The target is a probable branched-chain-amino-acid aminotransferase from Rhodospirillaceae bacterium, and the binder is an antibody Fv with a heavy chain (HC) and a light chain (LC), each numbered sequentially.

Target sequence: MSTARYSMLSQVDDWSSGAAWVDGKFVPAGLAAVSVFDWGFTRSDVTYDVVHVWRGQFFRLADHISRFRRSVAGLRMELRLSDIELSEILHGCVRRSGLRDAYVAMILTRGEPNPKWPKRLPSAFKGSNKLVC

Starting binder sequence: VH: DVQLQESGPSLVKPSQTLSLTCSVTGDSDSILLSSWIRKFPGNRLEYMGYVFYDGTTYYNPSLKSRISITRDTSKNQYYLDLNSVTTEDTATYYCANGSFKYWGQGTLVTVSA VL: DIVLTQSPATLSVTPGNSVSLSCRASQSIDFYLHWYQQKSHESPRLLIKYADTLESGIPSRFRGRGRGTRFRLSINSVETEDFGMYFCQQAYSNNLTFGGGTKLEIK

Backbone model:
């Protein structure tokens, strides 16, 4: 095998095991990460909804988005994306992965606390909620 | 580094079908839906609908009986068909992405006998 | 349909002065409101998303605020390139609607 062929293949991101959207970017699923200091990890302050993709089509995507929004409101978090933008992100994950049978999660965490927040108020959160798809 | 451009006829006769194409160039993987918006004389904007990469659509209820939005993913093209047009359909037609960050230049379509 | 009412319809201003444009929704749309600028012979340009978030590349003299049914776009120290049409648009529902626009013109 020539070194050139191996080099070209090793430079291509592997999306075939899935795709994610984190911090405003699409990434291969293996590179998707959240901070261990995120309250979704440290305090389980997180909600999600999962939608099935079959033959390249989402099953009841609008119902799942609606349920996700109710869960987000129940935790008093804010999702600063319209339904159209959220749907575009979810479709982007599916397209980049090439998968036609998959489950796609919408995940909103409380996020990381603002590091400048007074430490004597550790139970109060001030910061931005974090969407992971 | 994405470009959208509308193309199609600038003049359409009443009762015919208005057909436009939105062509996506550059980083086309970042465009996962095409929205169509039109601007009437007098500066009124109307959202017409969208199609996602997988073919899922939404149409403005006021147009639902006359509109079809489709795509050809192999060509990175999105299509608007508006049936049974009248002079009230005279407008500048735009395509845009889902976040409305990227817009085409717009194409004026006049409906006249 | 969610109706967006913009006022005033026309606003005349001398460059260097500041202005504020109003958009009122017929029902609560929380923060799901965007602002656009459109100059003659150009496509709309997104300025502000979600009531108050400035788009990348938009000058900091633009500021949005509001929540619920009442929203404002402020332009501090208007520059000559700021003249044109300004539209608000709600993204609360999939049936997106636009306001009627405010024309910002030189006094």
């Amino acid at each position: 095998m020539s070194t050139a062929r191996y080099s070209m293949l090793s430079q291509v991101d592997d999306w075939s095991s899935g795709a994610a959207w984190v911090d405003g970017k699409f990434v291969p699923a293996g590179l998707a990460a959240v901070s261990v200091f995120d309250w979704g990890f440290t305090r389980s302050d997180v909600t999600y909804d999962v939608v099935h993709v079959w033959r390249g089509q989402f099953f009841r995507l609008a119902d799942h988005i609606s349920r996700f929004r109710r869960s987000v409101a129940g935790l008093r978090m804010e999702l600063r994306l319209s339904d159209i933008e959220l749907s575009e992100i979810l479709h982007g994950c599916v397209r980049r992965s090439g998968l036609r049978d998959a489950y796609v999660a919408m995940i909103l965490t409380r996020g990381e606390p603002n590091p400048k927040w007074p430490k004597r108020l550790p139970s109060a959160f001030k910061g931005s909620n974090k969407l992971v798809c | 580094d994405v470009q959208l451009q509308e193309s199609g006829p600038s003049l359409v006769k009443p009762s015919q079908t208005l057909s436009l194409t939105c062509s996506v160039t550059g980083d086309s993987d970042s465009i996962l839906l095409s929205s169509w918006i039109r601007k009437f004389p007098g500066n009124r904007l109307e959202y017409m609908g969208y199609v996602f990469y997988d073919g899922t659509t939404y149409y403005n209820p006021s147009l639902k009986s006359r509109i079809s939005i489709t795509r050809d993913t192999s060509k990175n093209q999105y299509y608007l068909d508006l049936n049974s047009v009248t002079t009230e359909d005279t407008a500048t037609y735009y395509c845009a992405n889902g976040s409305f960050k990227y817009w085409g230049q717009g194409t004026l379509v006049t409906v006249s006998a | 349909d969610i109706v967006l009412t913009q006022s005033p319809a026309t606003l005349s201003v001398t460059p260097g002065n500041s202005v504020s444009l109003s958009c009122r929704a017929s029902q609560s749309i929380d923060f799901y409101l965007h602002w656009y600028q459109q100059k003659s012979h150009e496509s709309p340009r997104l300025l502000i998303k979600y009531a108050d978030t400035l788009e990348s590349g938009i000058p900091s003299r633009f500021r949005g605020r509001g929540r619920g049914t009442r929203f404002r776009l402020s332009i501090n120290s208007v520059e000559t390139e700021d003249f044109g049409m300004y539209f608000c648009q709600q993204a609360y529902s999939n049936n997106l609607t636009f306001g009627g626009g405010t024309k910002l013109e030189i006094k």

The structures and binding effects described here are computed, not measured, and may be mistaken.

## Step 1: LC Phe31Arg

What happens when the edit LC Phe31Arg places a positive charge in CDR-L1 of the reference, the best design so far?

Prediction: The edit underperforms the reference in silico, so Phe31 stays. Phe31 packs on the target's Glu78, Leu79 and Arg80. Arg31 forms a salt bridge with Glu78, but LC Arg67 loses its own, and the new charge sits close to Arg80. A likely reason is that the aromatic contact is traded for repulsion between like charges.

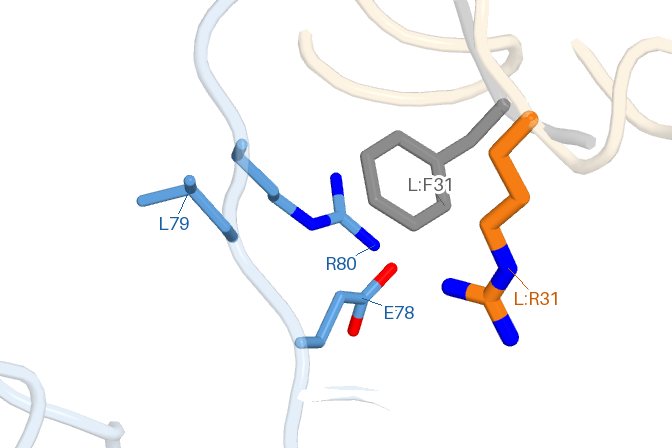
Close-up of LC Phe31Arg, with the old side chain in gray, the new one in orange and the target's Glu78, Leu79 and Arg80 in blue. Only one of the repeated predictions is pictured each time, with dashes for its possible hydrogen bonds; a bond that most other predictions lack is treated as absent in the text.

## Step 2: HC Leu32Asn

In CDR-H1, how does the edit HC Leu32Asn, from a greasy side chain to a polar one, compare with the reference?

Prediction: It is superior by the score and becomes the new reference. Leu32 packs on the target's Glu88, His91, Gly92 and Arg95. Asn32 keeps packing on Glu88 and gains an H-bond to Arg95, while the backbone of neighboring HC Ile31 also H-bonds to Arg95. Probably a small polar group suits this charged surface better than leucine does.

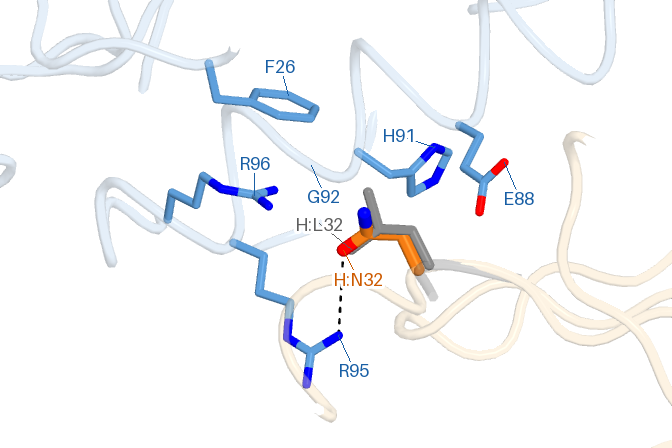
Close-up of HC Leu32Asn with the target's Glu88, His91, Gly92 and Arg95 among the residues drawn.

## Step 3: HC Asp29Leu

Also in CDR-H1, what does the edit HC Asp29Leu do when it swaps a negative charge for a hydrophobic side chain?

Prediction: The predicted effect is positive, and Leu29 joins Asn32 in the reference. Asp29 makes a salt bridge with the target's Arg95; Leu29 gives that up, packing on Arg95 instead, with a backbone H-bond to Arg96. The contacts alone do not explain why losing a salt bridge helps. One possible reason is that leucine avoids the cost of stripping water from a charged group.

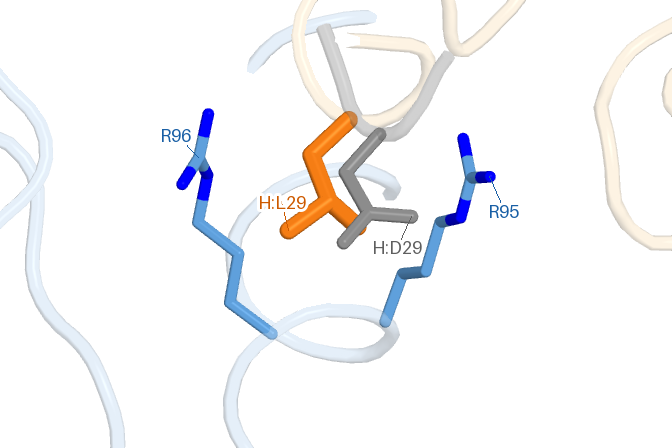
Close-up of HC Asp29Leu beside the target's Arg95 and Arg96.

## Step 4: LC Tyr50Arg

Does the edit LC Tyr50Arg, in CDR-L2, change the predicted binding?

Prediction: Yes, predicted binding is weaker, and the reference keeps Tyr50. Tyr50 packs on the target's Arg80 and Leu81 and H-bonds to Glu85 and the backbone of Ser82. Arg50 keeps the packing and forms a salt bridge with Glu85, but LC Lys49 loses its salt bridge with that same residue. The arginine also lies close to Arg80, so like-charge repulsion may outweigh the new attraction.

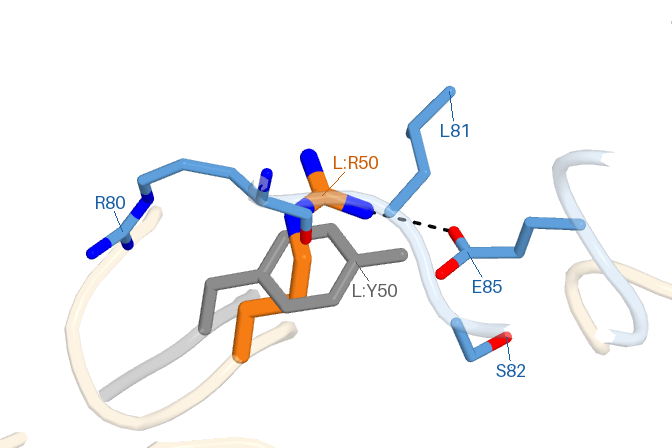
Close-up of LC Tyr50Arg with the target's Arg80, Leu81, Ser82 and Glu85.

## Step 5: HC Phe52Tyr

How does the reference respond to the edit HC Phe52Tyr, which adds a hydroxyl to an aromatic ring in CDR-H2?

Prediction: The two designs score about level, and the reference is unchanged. Phe52 packs on the target's Ser87, Glu88 and His91. Tyr52 still packs on Ser87 and His91 and adds an H-bond to Ser87, but it no longer packs on Glu88. The gain and the loss may roughly cancel.

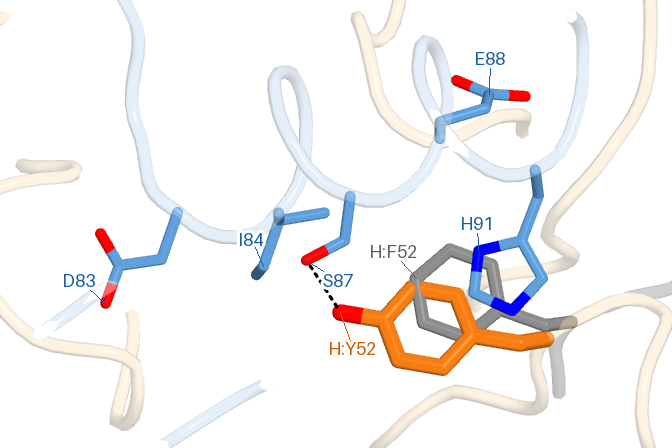
Close-up of HC Phe52Tyr with the target's Ser87, Glu88 and His91 among the residues drawn.

## Step 6: LC Tyr50Phe

Back in CDR-L2, what follows from the edit LC Tyr50Phe, which keeps the ring but removes its hydroxyl?

Prediction: A predicted loss follows, so Tyr50 remains in the reference. Phe50 still packs on the target's Arg80 and Leu81 and keeps its backbone H-bond to Arg80. Missing are the side-chain H-bonds to Glu85 and to the backbone of Ser82, along with the packing of LC Tyr32 on Leu81 and Ser82. The lost hydroxyl is the likeliest cause, since the ring's own packing survives.

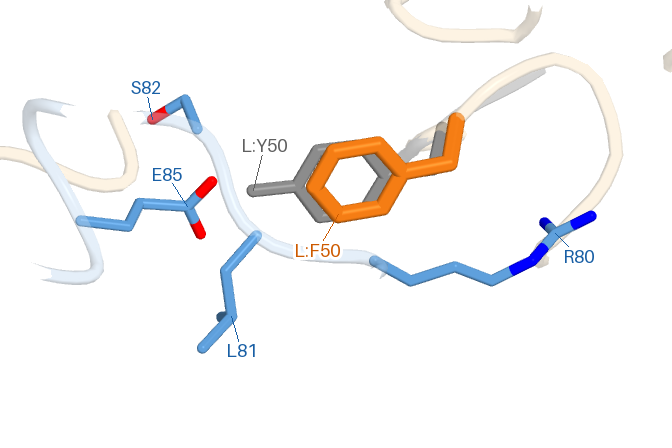
Close-up of LC Tyr50Phe with the target's Arg80, Leu81, Ser82 and Glu85.

## Step 7: HC Ser99Trp

Can the short CDR-H3 loop use a much larger side chain, as in the edit HC Ser99Trp?

Prediction: The edit is inferior by the score, and Ser99 stays in the reference. Ser99 makes only a small packing contact with the target's Glu85. Trp99 reaches further, packing on Leu81, Glu85 and Ile89 and H-bonding to Glu88. Yet LC Tyr32 stops packing on Leu81 and Ser82, so the bulky ring may be displacing contacts that matter more.

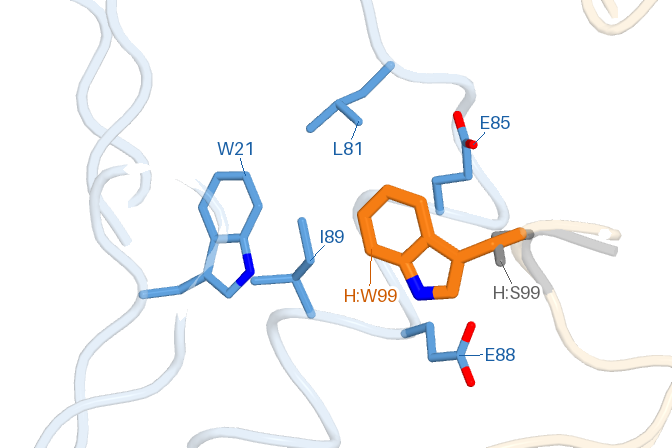
Close-up of HC Ser99Trp with the target's Leu81, Glu85, Glu88 and Ile89 among the residues drawn.

## Step 8: HC Thr56Phe

What does the edit HC Thr56Phe, near the end of CDR-H2, do to the score?

Prediction: It makes no clear difference, and the reference stands. Thr56 has only a marginal contact with the target's Gln57, and Phe56 finds no steady contact at all. The position probably lies too far out for a larger ring to help.

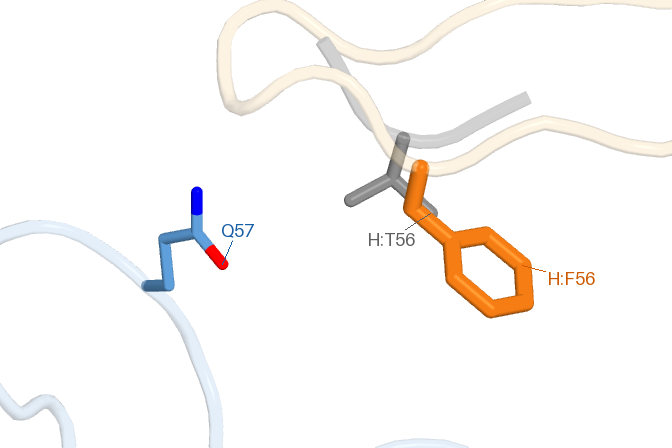
Close-up of HC Thr56Phe near the target's Gln57.

## Step 9: HC Tyr53Gln

If the edit HC Tyr53Gln replaces an aromatic residue in CDR-H2 with a polar, uncharged one, does the ranking move?

Prediction: Hardly at all; the edit performs on a par with the reference, which keeps Tyr53. Both side chains pack on the target's Arg95. This suggests that the contact does not depend on an aromatic ring.

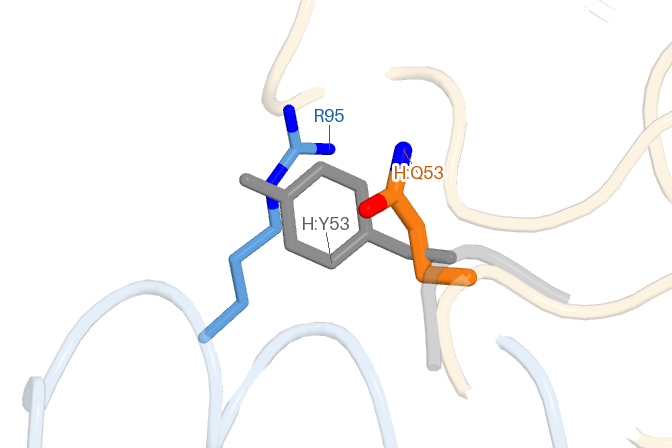
Close-up of HC Tyr53Gln against the target's Arg95.

## Step 10: LC Tyr32Leu

What is the effect of the edit LC Tyr32Leu, which puts an aliphatic side chain in CDR-L1?

Prediction: The edit underperforms by a wide margin in silico, and Tyr32 stays. Tyr32 H-bonds to the target's Arg69 and to the backbone of Leu79, and packs on Leu81 and Ser82. Leu32 keeps only the packing on Leu81, and the binder is modelled in a different pose. Leucine cannot make the tyrosine's side-chain H-bonds, which may be what holds the original arrangement.

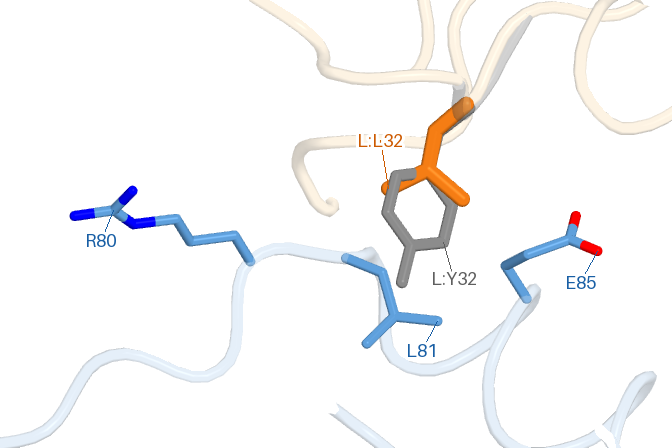
Close-up of LC Tyr32Leu, with the old binder laid onto the new pose and the target's Arg80, Leu81 and Glu85 drawn.

## Step 11: LC Asn94Thr

In CDR-L3, how does the edit LC Asn94Thr, one small polar residue for another, fare?

Prediction: It is about equal to the reference, which does not change. Asn94 sits at the fringe of the target's Asp83 and Ile84, and Thr94 has only a slight contact with Ile84. With so little contact before or after, a neutral result is unsurprising.

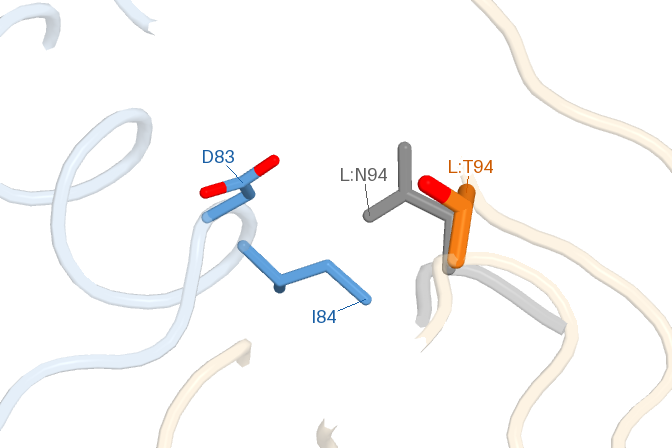
Close-up of LC Asn94Thr near the target's Asp83 and Ile84.

## Step 12: HC Leu33Arg

What if the edit HC Leu33Arg brings a long, positively charged side chain into CDR-H1?

Prediction: There is a large predicted loss, and the reference keeps Leu33. Leu33 packs on the target's Ile84 and Glu88, and its backbone H-bonds to Glu88. Arg33 keeps the packing and adds a salt bridge with Glu88, but the backbone bond goes, as do HC Asn32's backbone H-bond to Glu88 and HC Ser99's packing on Glu85. Fitting a bulky charge here probably disturbs the surrounding loops.

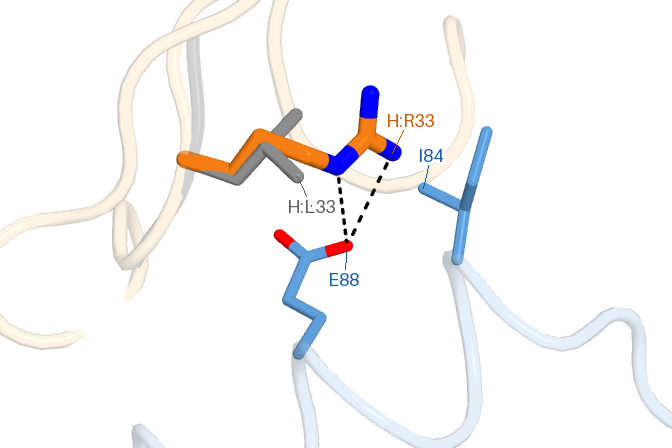
Close-up of HC Leu33Arg with the target's Ile84 and Glu88.

## Step 13: HC Leu33Gly

At the same position, what does the edit HC Leu33Gly show by removing the side chain altogether?

Prediction: The score barely distinguishes it from the reference, and Leu33 is retained. Gly33 loses the packing on the target's Ile84 and Glu88 but keeps the backbone H-bond to Glu88, while HC Phe52 now packs on Ile84. That replacement contact may make up for the missing leucine.

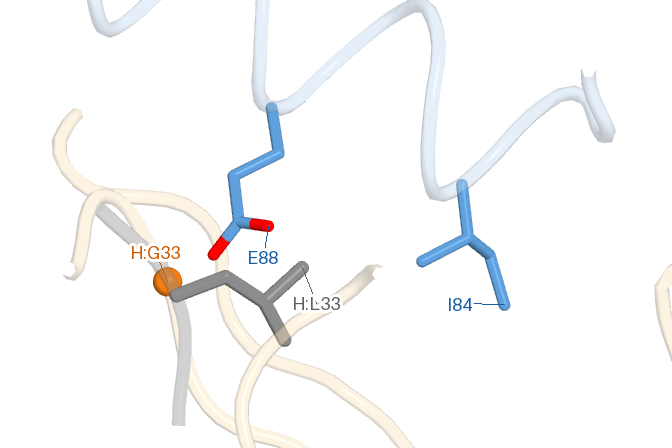
Close-up of HC Leu33Gly with the target's Ile84 and Glu88.

## Step 14: HC Ser30Glu

Does the edit HC Ser30Glu, a negative charge added to CDR-H1, alter predicted binding?

Prediction: Not noticeably, so the reference remains as it is. Ser30 sits at the edge of the target's Glu88 and Arg96, whereas Glu30 forms a salt bridge with Arg96. The benefit of pairing opposite charges may be offset by the cost of removing water from them.

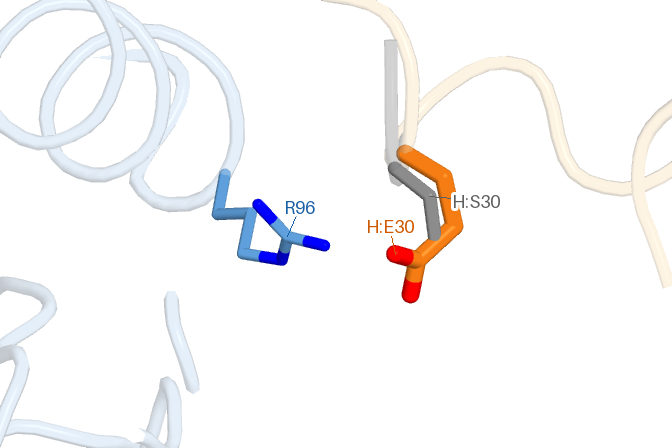
Close-up of HC Ser30Glu beside the target's Arg96.

## Step 15: HC Phe52Ala

Returning to CDR-H2, what does the edit HC Phe52Ala do when it cuts the aromatic side chain down to a methyl group?

Prediction: Predicted binding is stronger, and Ala52 enters the reference. Phe52 packs on the target's Ser87, Glu88 and His91; Ala52 keeps only His91. Around it, HC Tyr47 now packs on Ile84, HC Tyr53 packs on His91, and HC Ser28 gains an H-bond to Arg95. The smaller residue may make room for its neighbors to settle closer.

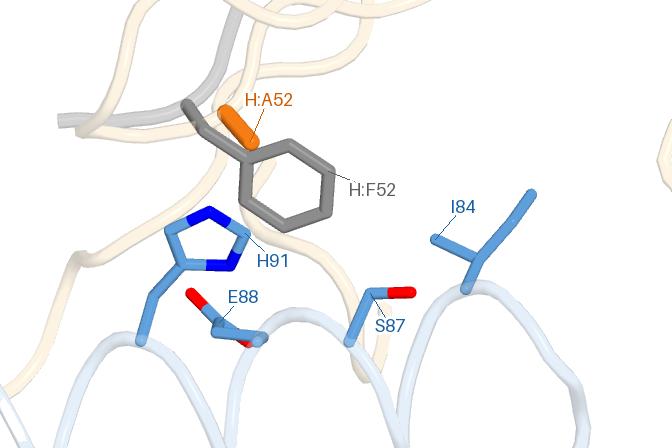
Close-up of HC Phe52Ala with the target's Ile84, Ser87, Glu88 and His91.

## Step 16: HC Asn32Lys

How does the reference take the edit HC Asn32Lys, which puts a positive charge in CDR-H1?

Prediction: Very poorly; the edit is far inferior by the score, and Asn32 stays. Asn32 H-bonds to the target's Arg95 and packs on Glu88, His91 and Gly92. Lys32 keeps that packing but loses the H-bond, and its charge lies close to Arg95 and Arg96. Repulsion between like charges is the likely reason.

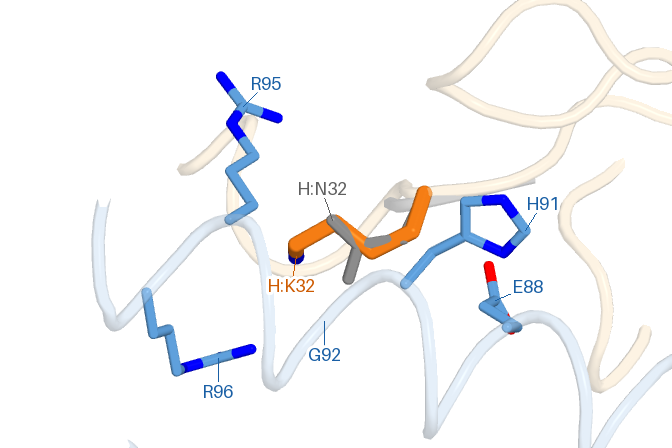
Close-up of HC Asn32Lys with the target's Glu88, His91, Gly92, Arg95 and Arg96.

## The final design

Which design ranks best overall?

Prediction: The best is the reference carrying HC Asp29Leu/Leu32Asn/Phe52Ala, which outperforms the start by a wide margin in silico, with a confidently modelled interface.

Final binder sequence: VH: DVQLQESGPSLVKPSQTLSLTCSVTGDSLSINLSSWIRKFPGNRLEYMGYVAYDGTTYYNPSLKSRISITRDTSKNQYYLDLNSVTTEDTATYYCANGSFKYWGQGTLVTVSA VL: DIVLTQSPATLSVTPGNSVSLSCRASQSIDFYLHWYQQKSHESPRLLIKYADTLESGIPSRFRGRGRGTRFRLSINSVETEDFGMYFCQQAYSNNLTFGGGTKLEIK

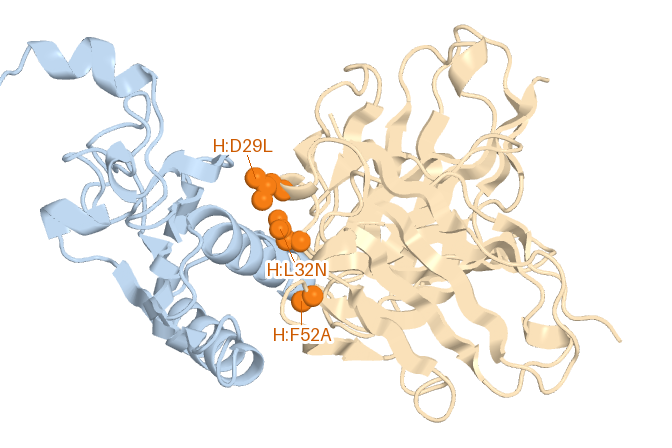
The whole final complex, with the target in pale blue, the binder in pale orange and the side chains that differ from the start as orange spheres.

## What this target wants from a binder

Which positions carry the interface, and what does each need?

Prediction: On the light chain, the predictions favor tyrosine at 32 and 50, where both the ring and its hydroxyl make contacts around the target's Arg69 and the stretch from Leu79 to Glu85. Phe31 is favored over arginine beside Arg80. On the heavy chain, position 32 favors a small, neutral polar residue near Arg95, and position 29 favors leucine over aspartate, for reasons that remain unclear. Position 52 favors alanine over either aromatic residue tried, perhaps because it leaves room for its neighbors. Position 33 tolerates leucine or glycine but not arginine, while Ser99 is better left small than replaced by tryptophan.

What is best avoided? Above all, added positive charge close to the target's Arg80, Arg95 and Arg96, even where an acidic residue is within reach. A new salt bridge is no guarantee of a predicted gain: those formed by LC Arg31, LC Arg50 and HC Arg33 accompany losses, and that of HC Glu30 changes little. Edits at the rim, at HC Thr56 and LC Asn94, also leave the prediction about where it was.